# Side-chain swaps in a nanobody against FliT

The target was the bacterial flagellar protein FliT.

Target sequence: MASGAKLLALYDAILAISQQMREHAQADEWDALVDKELERRQLVAALRTELEIAPSPLNPAEQTQSETTIKAILSLDEETRKLAERWMGELGEKLGSIKTSRRLQNTYLAP

Starting nanobody, numbered sequentially rather than by an antibody scheme: QVQLVESGGGVVQAGGSLRLSCAASGSTSGIVFMAWYRQAPGNVRRLVAAINVINGTPNYEDSVRGRFTISRDNAENTVSLQMNSLKPEDTAIYYCNVNQLSRPTRQSQDSWGQGTQVTVSS

Here is the predicted structure of the unmutated complex.
């Protein structure tokens, strides 16, 4: 009933945005990173909705693909988070962009 | 708004081929993936194939894997579905779809074409 292909397409879209977020962090583009996180949250909401409407019967290959994709997303997030936290620590000792720091804290680094 | 125009549907004998095409126009920024869905009479609309706009990765429903190929032309905002080895059970209305993050809300939303009929006779 529910399409495994749609679930995989959503996972892949989330991965692609997560890759862009890491690139933004590496380039010190923190406002862009926050914008991408807000976009990513919408895709996660779409994924959650798809799973609730009709739990997907992923075949074994699709399950492995999803697990690989999820692992890649989590690894990217860990690296992006380390970069963001280092930048926030450095900013705390210097006058800097208070607006960008607040946005990052309130959105991406929020508990 | 994104406008989607499908073409390429028709009637074909089992074992034959068709190529569907869909051109996207209008507000095309923020597209995440482009896709083809199909709906047979009495059934729900189901995703057949999708292609990620950022990295080009395709995803297929199992029943069409190896027979159908989705491709995208970035310059034309066009998605195509090459359908080979067609079977009577592939008979359906095929819909072009875009999944897009809208501005300013960034909500994920789907846009749809009017559909094109594909009929595979035995």
């Amino acid at each position: 009933m529910a399409s495994g292909a749609k679930l995989l397409a959503l996972y892949d879209a989330i991965l692609a945005i997560s890759q862009q977020m890491r690139e933004h962090a590496q380039a010190d583009e923190w406002d862009a990173l926050v914008d991408k996180e807000l976009e990513r949250r919408q895709l996660v909401a779409a994924l959650r909705t798809e799973l609730e409407i009709a739990p997907s019967p992923l075949n074994p290959a699709e399950q492995t693909q999803s697990e690989t994709t999820i692992k890649a997303i989590l690894s990217l997030d860990e690296e992006t988070r380390k970069l963001a936290e280092r930048w926030m620590g450095e900013l705390g000792e210097k006058l800097g962009s208070i607006k960008t720091s607040r946005r990052l804290q309130n959105t991406y680094l929020a508990p | 708004q994104v406008q989607l125009v499908e073409s390429g549907g028709g009637v074909v004998q089992a074992g034959g081929s068709l190529r569907l095409s869909c051109a996207a126009s209008g507000s095309t920024s923020g597209i995440v993936f482009m896709a083809w869905y199909r709906q047979a009479p009495g059934n729900v609309r189901r995703l057949v194939a999708a292609i990620n706009v950022i990295n080009g990765t395709p995803n297929y429903e199992d029943s069409v894997r190896g027979r159908f190929t989705i491709s995208r032309d970035n310059a034309e905002n066009t998605v195509s579905l090459q359908m080979n080895s067609l079977k009577p059970e592939d008979t359906a209305i095929y819909y072009c779809n875009v999944n897009q993050l809208s501005r300013p809300t960034r909500q994920s939303q789907d846009s749809w074409g009017q559909g094109t009929q594909v009929t595979v006779s035995s």

All structures and binding outcomes here were computed, and none was measured.

Trial 1. The swap D110Q, in CDR3 of the starting nanobody, was predicted to diminish binding. The aspartate had only grazed target K6, and the variant could not be placed reliably on FliT. Losing a negative charge near that lysine may have mattered, but so faint a contact offered little explanation. The starting design remained the incumbent, the best design so far.

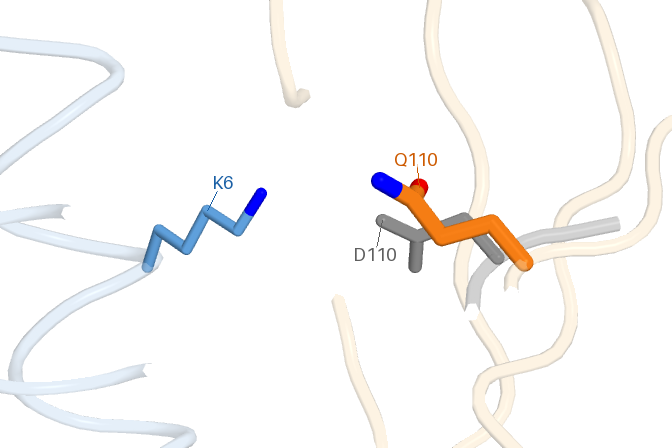
D110Q is shown near target K6, with the old side chain gray, the new one orange and the target's residues blue. Throughout, dashed lines are the polar contacts of just the one model drawn; the discussion ignores those that don't recur across predictions.

Trial 2. Together, A50M in CDR2 and R106E and S108Y in CDR3 were expected to reduce affinity. Binder R106 had lain against target D35, L38 and E39, forming a salt bridge with D35, whereas binder A50 and S108 had scarcely reached FliT. No dependable pose emerged. Glutamate may have been repelled by the acidic patch, although the two bulkier side chains could also have contributed.

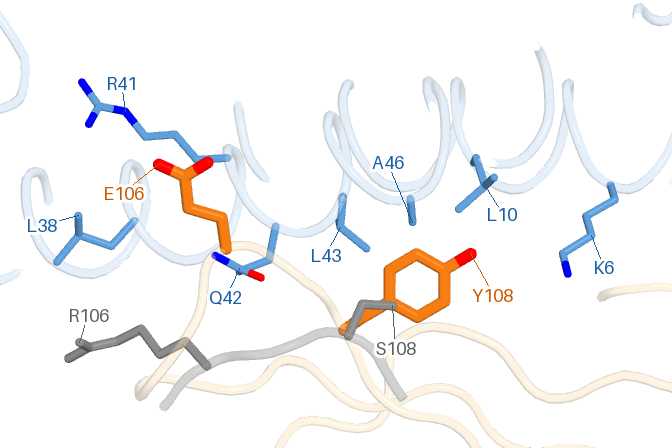
R106E and S108Y are overlaid on the earlier pose, near target L38, R41, Q42 and A46.

Trial 3. With I54F in CDR2, the nanobody was predicted to bind worse. The isoleucine had rested on target A16, and the variant's placement was uncertain. Both side chains are hydrophobic, so the size or shape of the ring probably suited this helical surface less well.

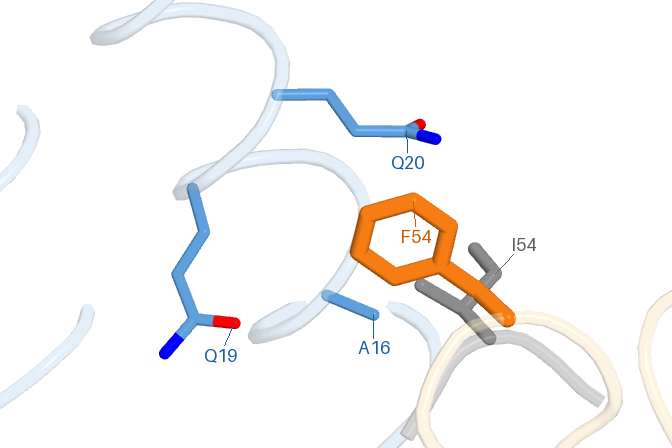
I54F is shown with target A16, Q19 and Q20.

Trial 4. A variant combining F33W in CDR1 with I54N and N59S in CDR2 was expected to be a weaker binder. In the incumbent, F33 had contacted target A9 and I54 target A16, while binder N59 had leaned on target L8 and hydrogen-bonded to target Q65. The variant had no reliable pose. Each swap disturbed an existing contact, so none could be blamed alone.

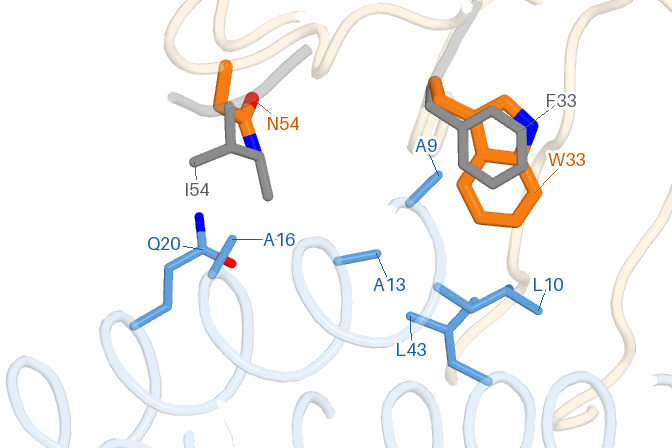
F33W and I54N are superimposed on the earlier pose, beside target A9, L10, A16 and Q20.

Trial 5. The CDR2 swaps N52D and N55D were predicted to diminish binding. Both asparagines had hydrogen-bonded to target D12, and no convincing complex was obtained without them. An asparagine amide can donate a hydrogen bond to a carboxylate, whereas a charged aspartate cannot. The pair probably replaced attraction with repulsion.

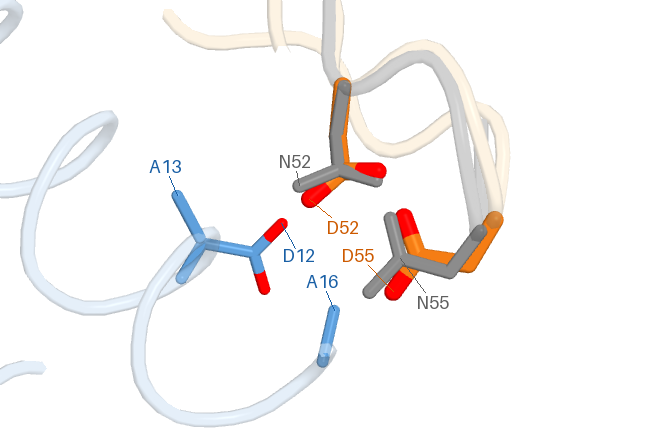
N52D and N55D are laid onto the earlier pose, with target D12, A13 and A16.

Trial 6. Q107G in CDR3 left predicted binding about the same. The glutamine had only brushed target Q42, while the glycine hydrogen-bonded to it through the backbone. Binder I54 also gained contact with target Q20, and binder L101 with target Q42, but binder R106 lost its salt bridge to target D35. The gains and the loss may have cancelled, and the swap was not kept.

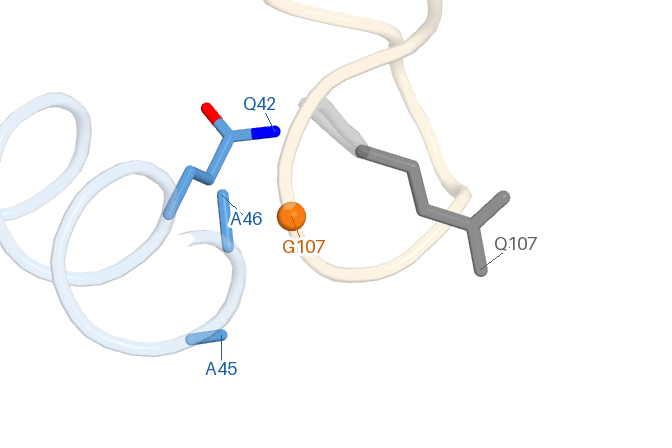
Q107G is shown near target Q42, A45 and A46, with the old binder laid onto the new pose.

Trial 7. Pairing F33W with the CDR3 swap N99D was expected to reduce affinity. Binder F33 had sat against target A9, and binder N99 had just reached target L43. The variant could not be positioned with confidence. A charge beside leucine may have been costly, or tryptophan may have been too large, but the trial did not separate these effects.

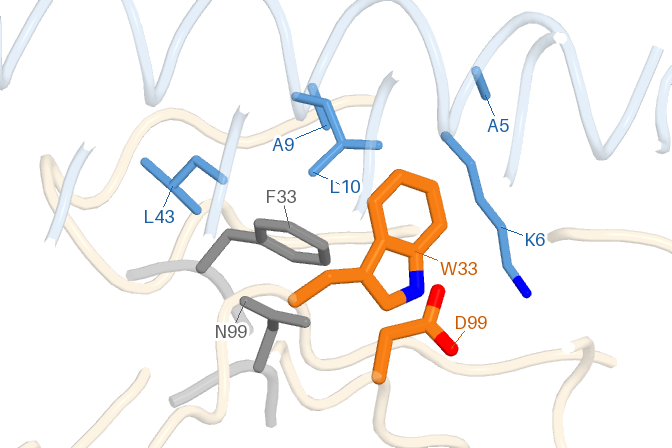
F33W and N99D are shown with target A5, K6, A9, L10 and L43.

Trial 8. The nanobody carrying Q107S was predicted to bind worse. Binder Q107 had made only glancing contact with target Q42, and the serine variant yielded no trustworthy pose. Since glycine had been tolerated here, loss of the glutamine could not account for the result, and the contacts left it unexplained.

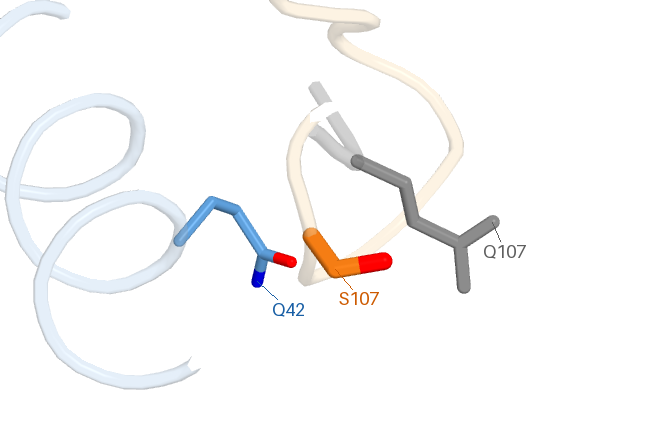
Q107S is overlaid on the earlier pose beside target Q42.

Trial 9. N99F in CDR3 was predicted to boost binding greatly. Where the asparagine had hardly met target L43, the phenylalanine packed against target L10. The ring probably covered a hydrophobic patch that a small polar side chain had left unused. The gain came even though binder Y37 lost its hydrogen bond to target K6 and binder R106 its salt bridge to target D35. This variant became the incumbent.

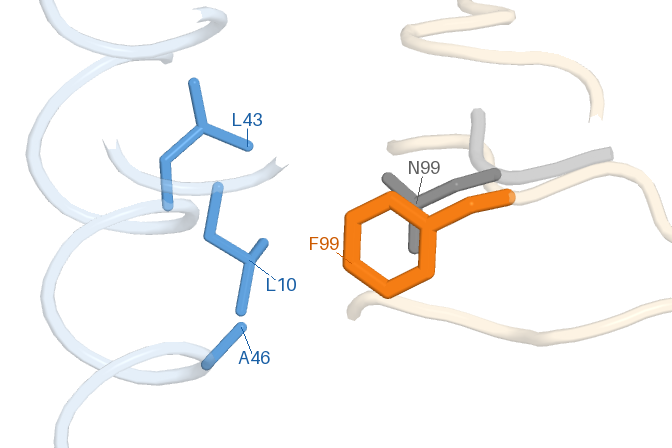
N99F is shown with target L10, L43 and A46.

Trial 10. The CDR3 swaps L101Y, S102Q and R106L were expected to give a much weaker binder. Tyrosine at 101 retained the leucine's contacts with target E39, Q42 and L43 and added a hydrogen bond to the E39 backbone. Position 102 lost its faint contact with target Q42. Binder R106, by then only skimming target L38 and Q42, gave way to a leucine resting on target L38 and E39. These contacts did not explain the large decline, although removing a positive charge near an acidic surface may have contributed. The incumbent stood.

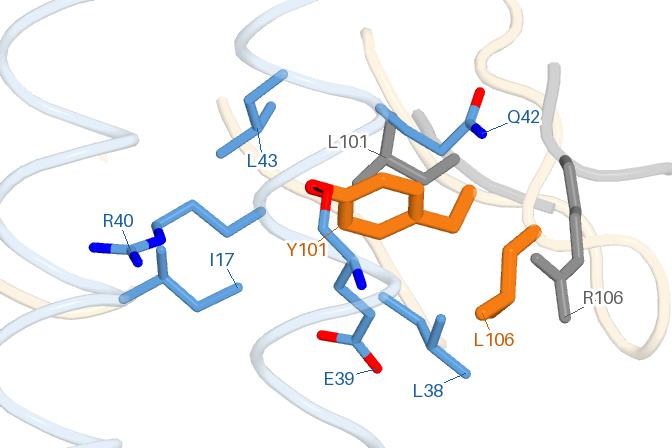
L101Y and R106L are shown among target L38, E39, Q42 and L43.

Trial 11. V32Q in CDR1, T57R in CDR2 and Q107G in CDR3 were together expected to enhance affinity. Arginine at 57 preserved the threonine's contact with target D12 and added a salt bridge to it. Binder position 32 still lay against target L43, and position 107 still only grazed target Q42. The new charge pair was the likeliest reason for the gain, though it was not tested alone. All three swaps were carried forward.

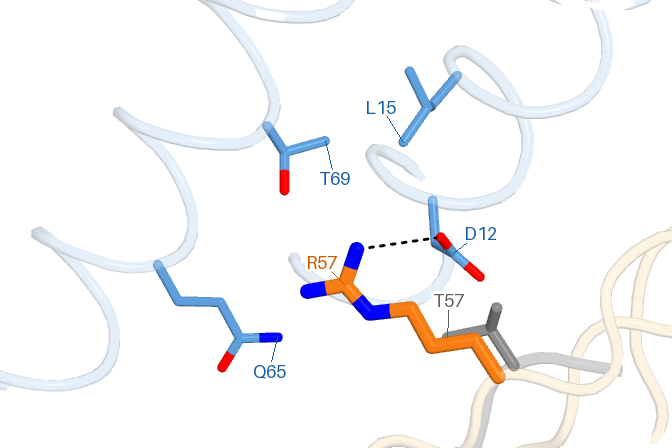
T57R is shown with target D12, L15, Q65 and T69.

Trial 12. With N59W in CDR2, the nanobody was predicted to bind far worse. Binder N59 had combined contact with target L8 and a hydrogen bond to target Q65, and the variant had no credible placement. The large indole probably could not fit where the compact amide had, or reproduce its hydrogen bond. The asparagine stayed.

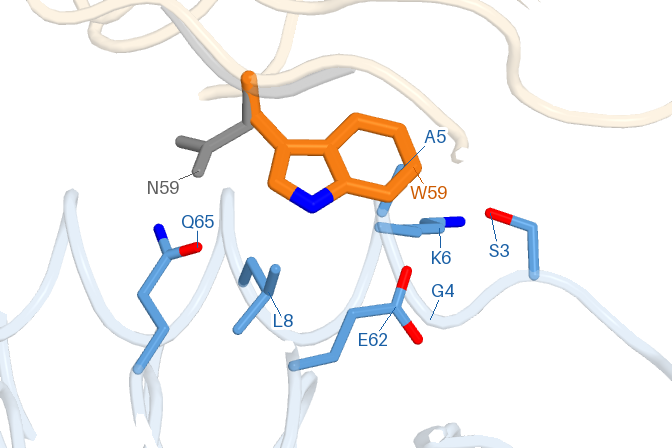
The binder's N59W is superimposed on the earlier pose, near target A5, L8, E62 and Q65.

Trial 13. Q32K in CDR1 was expected to leave affinity essentially unchanged. The glutamine had rested on target L43, whereas the lysine formed a salt bridge with target E39 but also approached target K36. Repulsion between the lysines, along with the lost packing, may have offset the new attraction. The incumbent kept Q32.

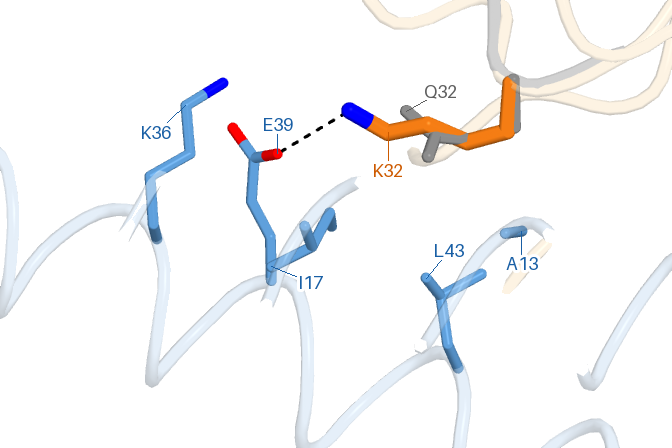
Q32K is shown with target A13, I17, K36, E39 and L43.

Trial 14. The reversion R57T, combined with F99L and L101F, was predicted to diminish binding sharply. Binder R57 had supplied a salt bridge to target D12, binder F99 had covered target L10 and A46, and binder L101 had met target E39 and L43. No reliable complex was found for the variant. The lost charge, reduced bulk at 99 and added bulk at 101 were all plausible causes, and none of the swaps was retained.

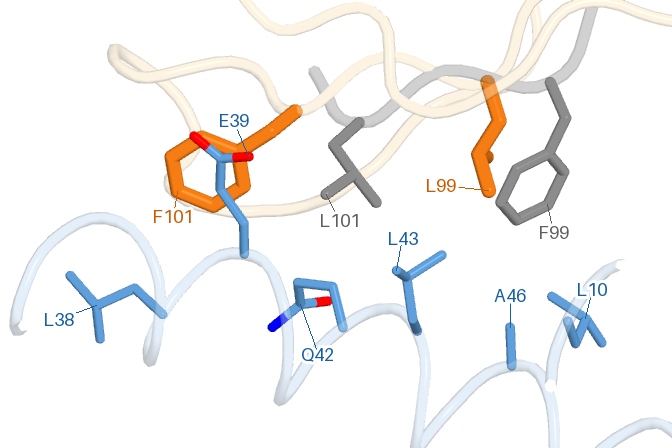
L101F and F99L are shown near target L10, E39, L43 and A46.

Trial 15. A variant with L101V and P104E, both in CDR3, was expected to be a stronger binder. Valine contacted target Q42 as well as E39 and L43, the leucine's partners in the incumbent. Proline at 104 had made no consistent contact, and glutamate only brushed target Q42. Elsewhere, binder R103 came to rest on target D35. The smaller side chain or the removal of proline may have let the loop settle more favorably. Both swaps entered the incumbent.

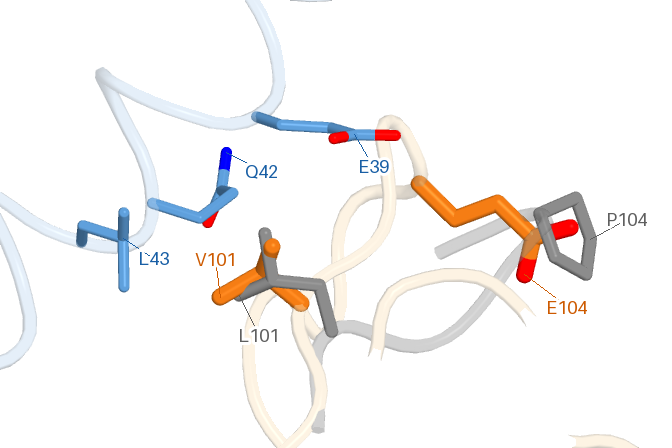
L101V and P104E are shown with target E39, Q42 and L43.

Trial 16. F33N in CDR1 and V101I in CDR3 were expected to reduce affinity greatly. Binder F33 had packed against target A9 and L10, whereas asparagine offered only a hydrogen bond to the A9 backbone. Isoleucine kept the valine's contacts with target E39, Q42 and L43. Loss of the aromatic ring was therefore the more likely cause, although an effect of the larger isoleucine could not be excluded. Neither swap was kept.

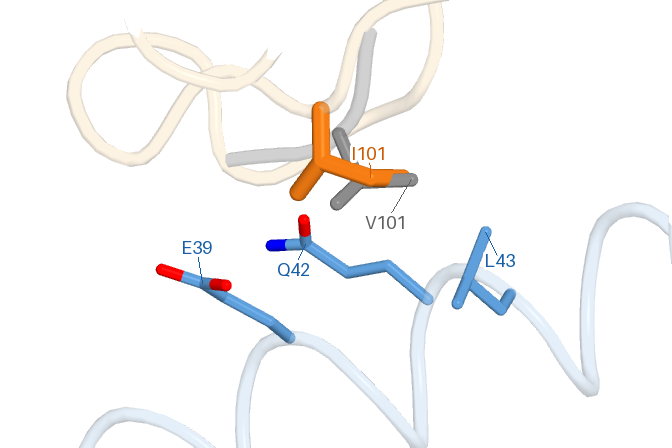
V101I is shown with target E39, Q42 and L43.

The best design overall came from trial 15. It carried V32Q, T57R, N99F, L101V, P104E and Q107G, had a confidently modelled interface, and was predicted to bind far better than the starting nanobody.

Final sequence: QVQLVESGGGVVQAGGSLRLSCAASGSTSGIQFMAWYRQAPGNVRRLVAAINVINGRPNYEDSVRGRFTISRDNAENTVSLQMNSLKPEDTAIYYCNVFQVSRETRGSQDSWGQGTQVTVSS

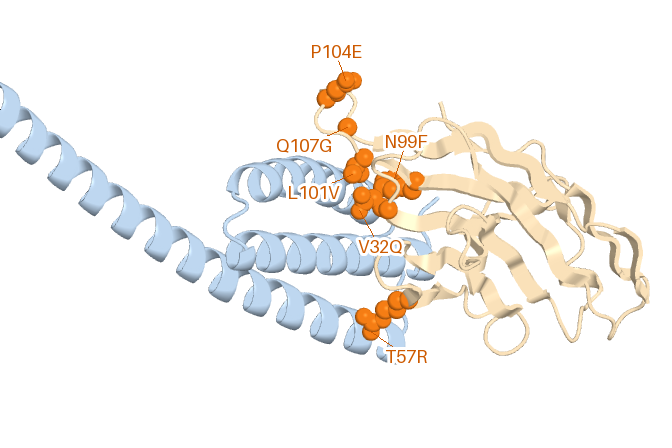
The whole final complex is shown with FliT pale blue, the nanobody pale orange and the side chains that differ from the start as orange spheres.

Against FliT, the predictions favored hydrophobic packing on the helices, flanked by complementary polar and charged groups. The clearest preference was for phenylalanine at binder position 99, which in the final model covered target L10, L43 and A46. The best design also had phenylalanine at 33 against target A9 and L10, isoleucine at 54 against target A16 and Q20, and a compact valine at 101 against target E39, Q42 and L43.

Around this patch, the favored design met acidic residues with arginines. Binder R57 paired with target D12, binder R103 with target D35 and E39, and binder framework residue R65 with target E62. A small amide suited binder position 59, where it hydrogen-bonded to target D12 and Q65. Binder position 32 accepted glutamine or lysine, and 107 glutamine or glycine.

The predictions disfavored phenylalanine at binder position 54, tryptophan at 59, serine at 107 and glutamine at 110. Less certainly, because the swaps came in groups, they disfavored acidic side chains at 52, 55, 99 and 106, aromatic rings at 101, and replacement of binder F33. An added hydrogen bond or salt bridge did not by itself ensure better predicted binding.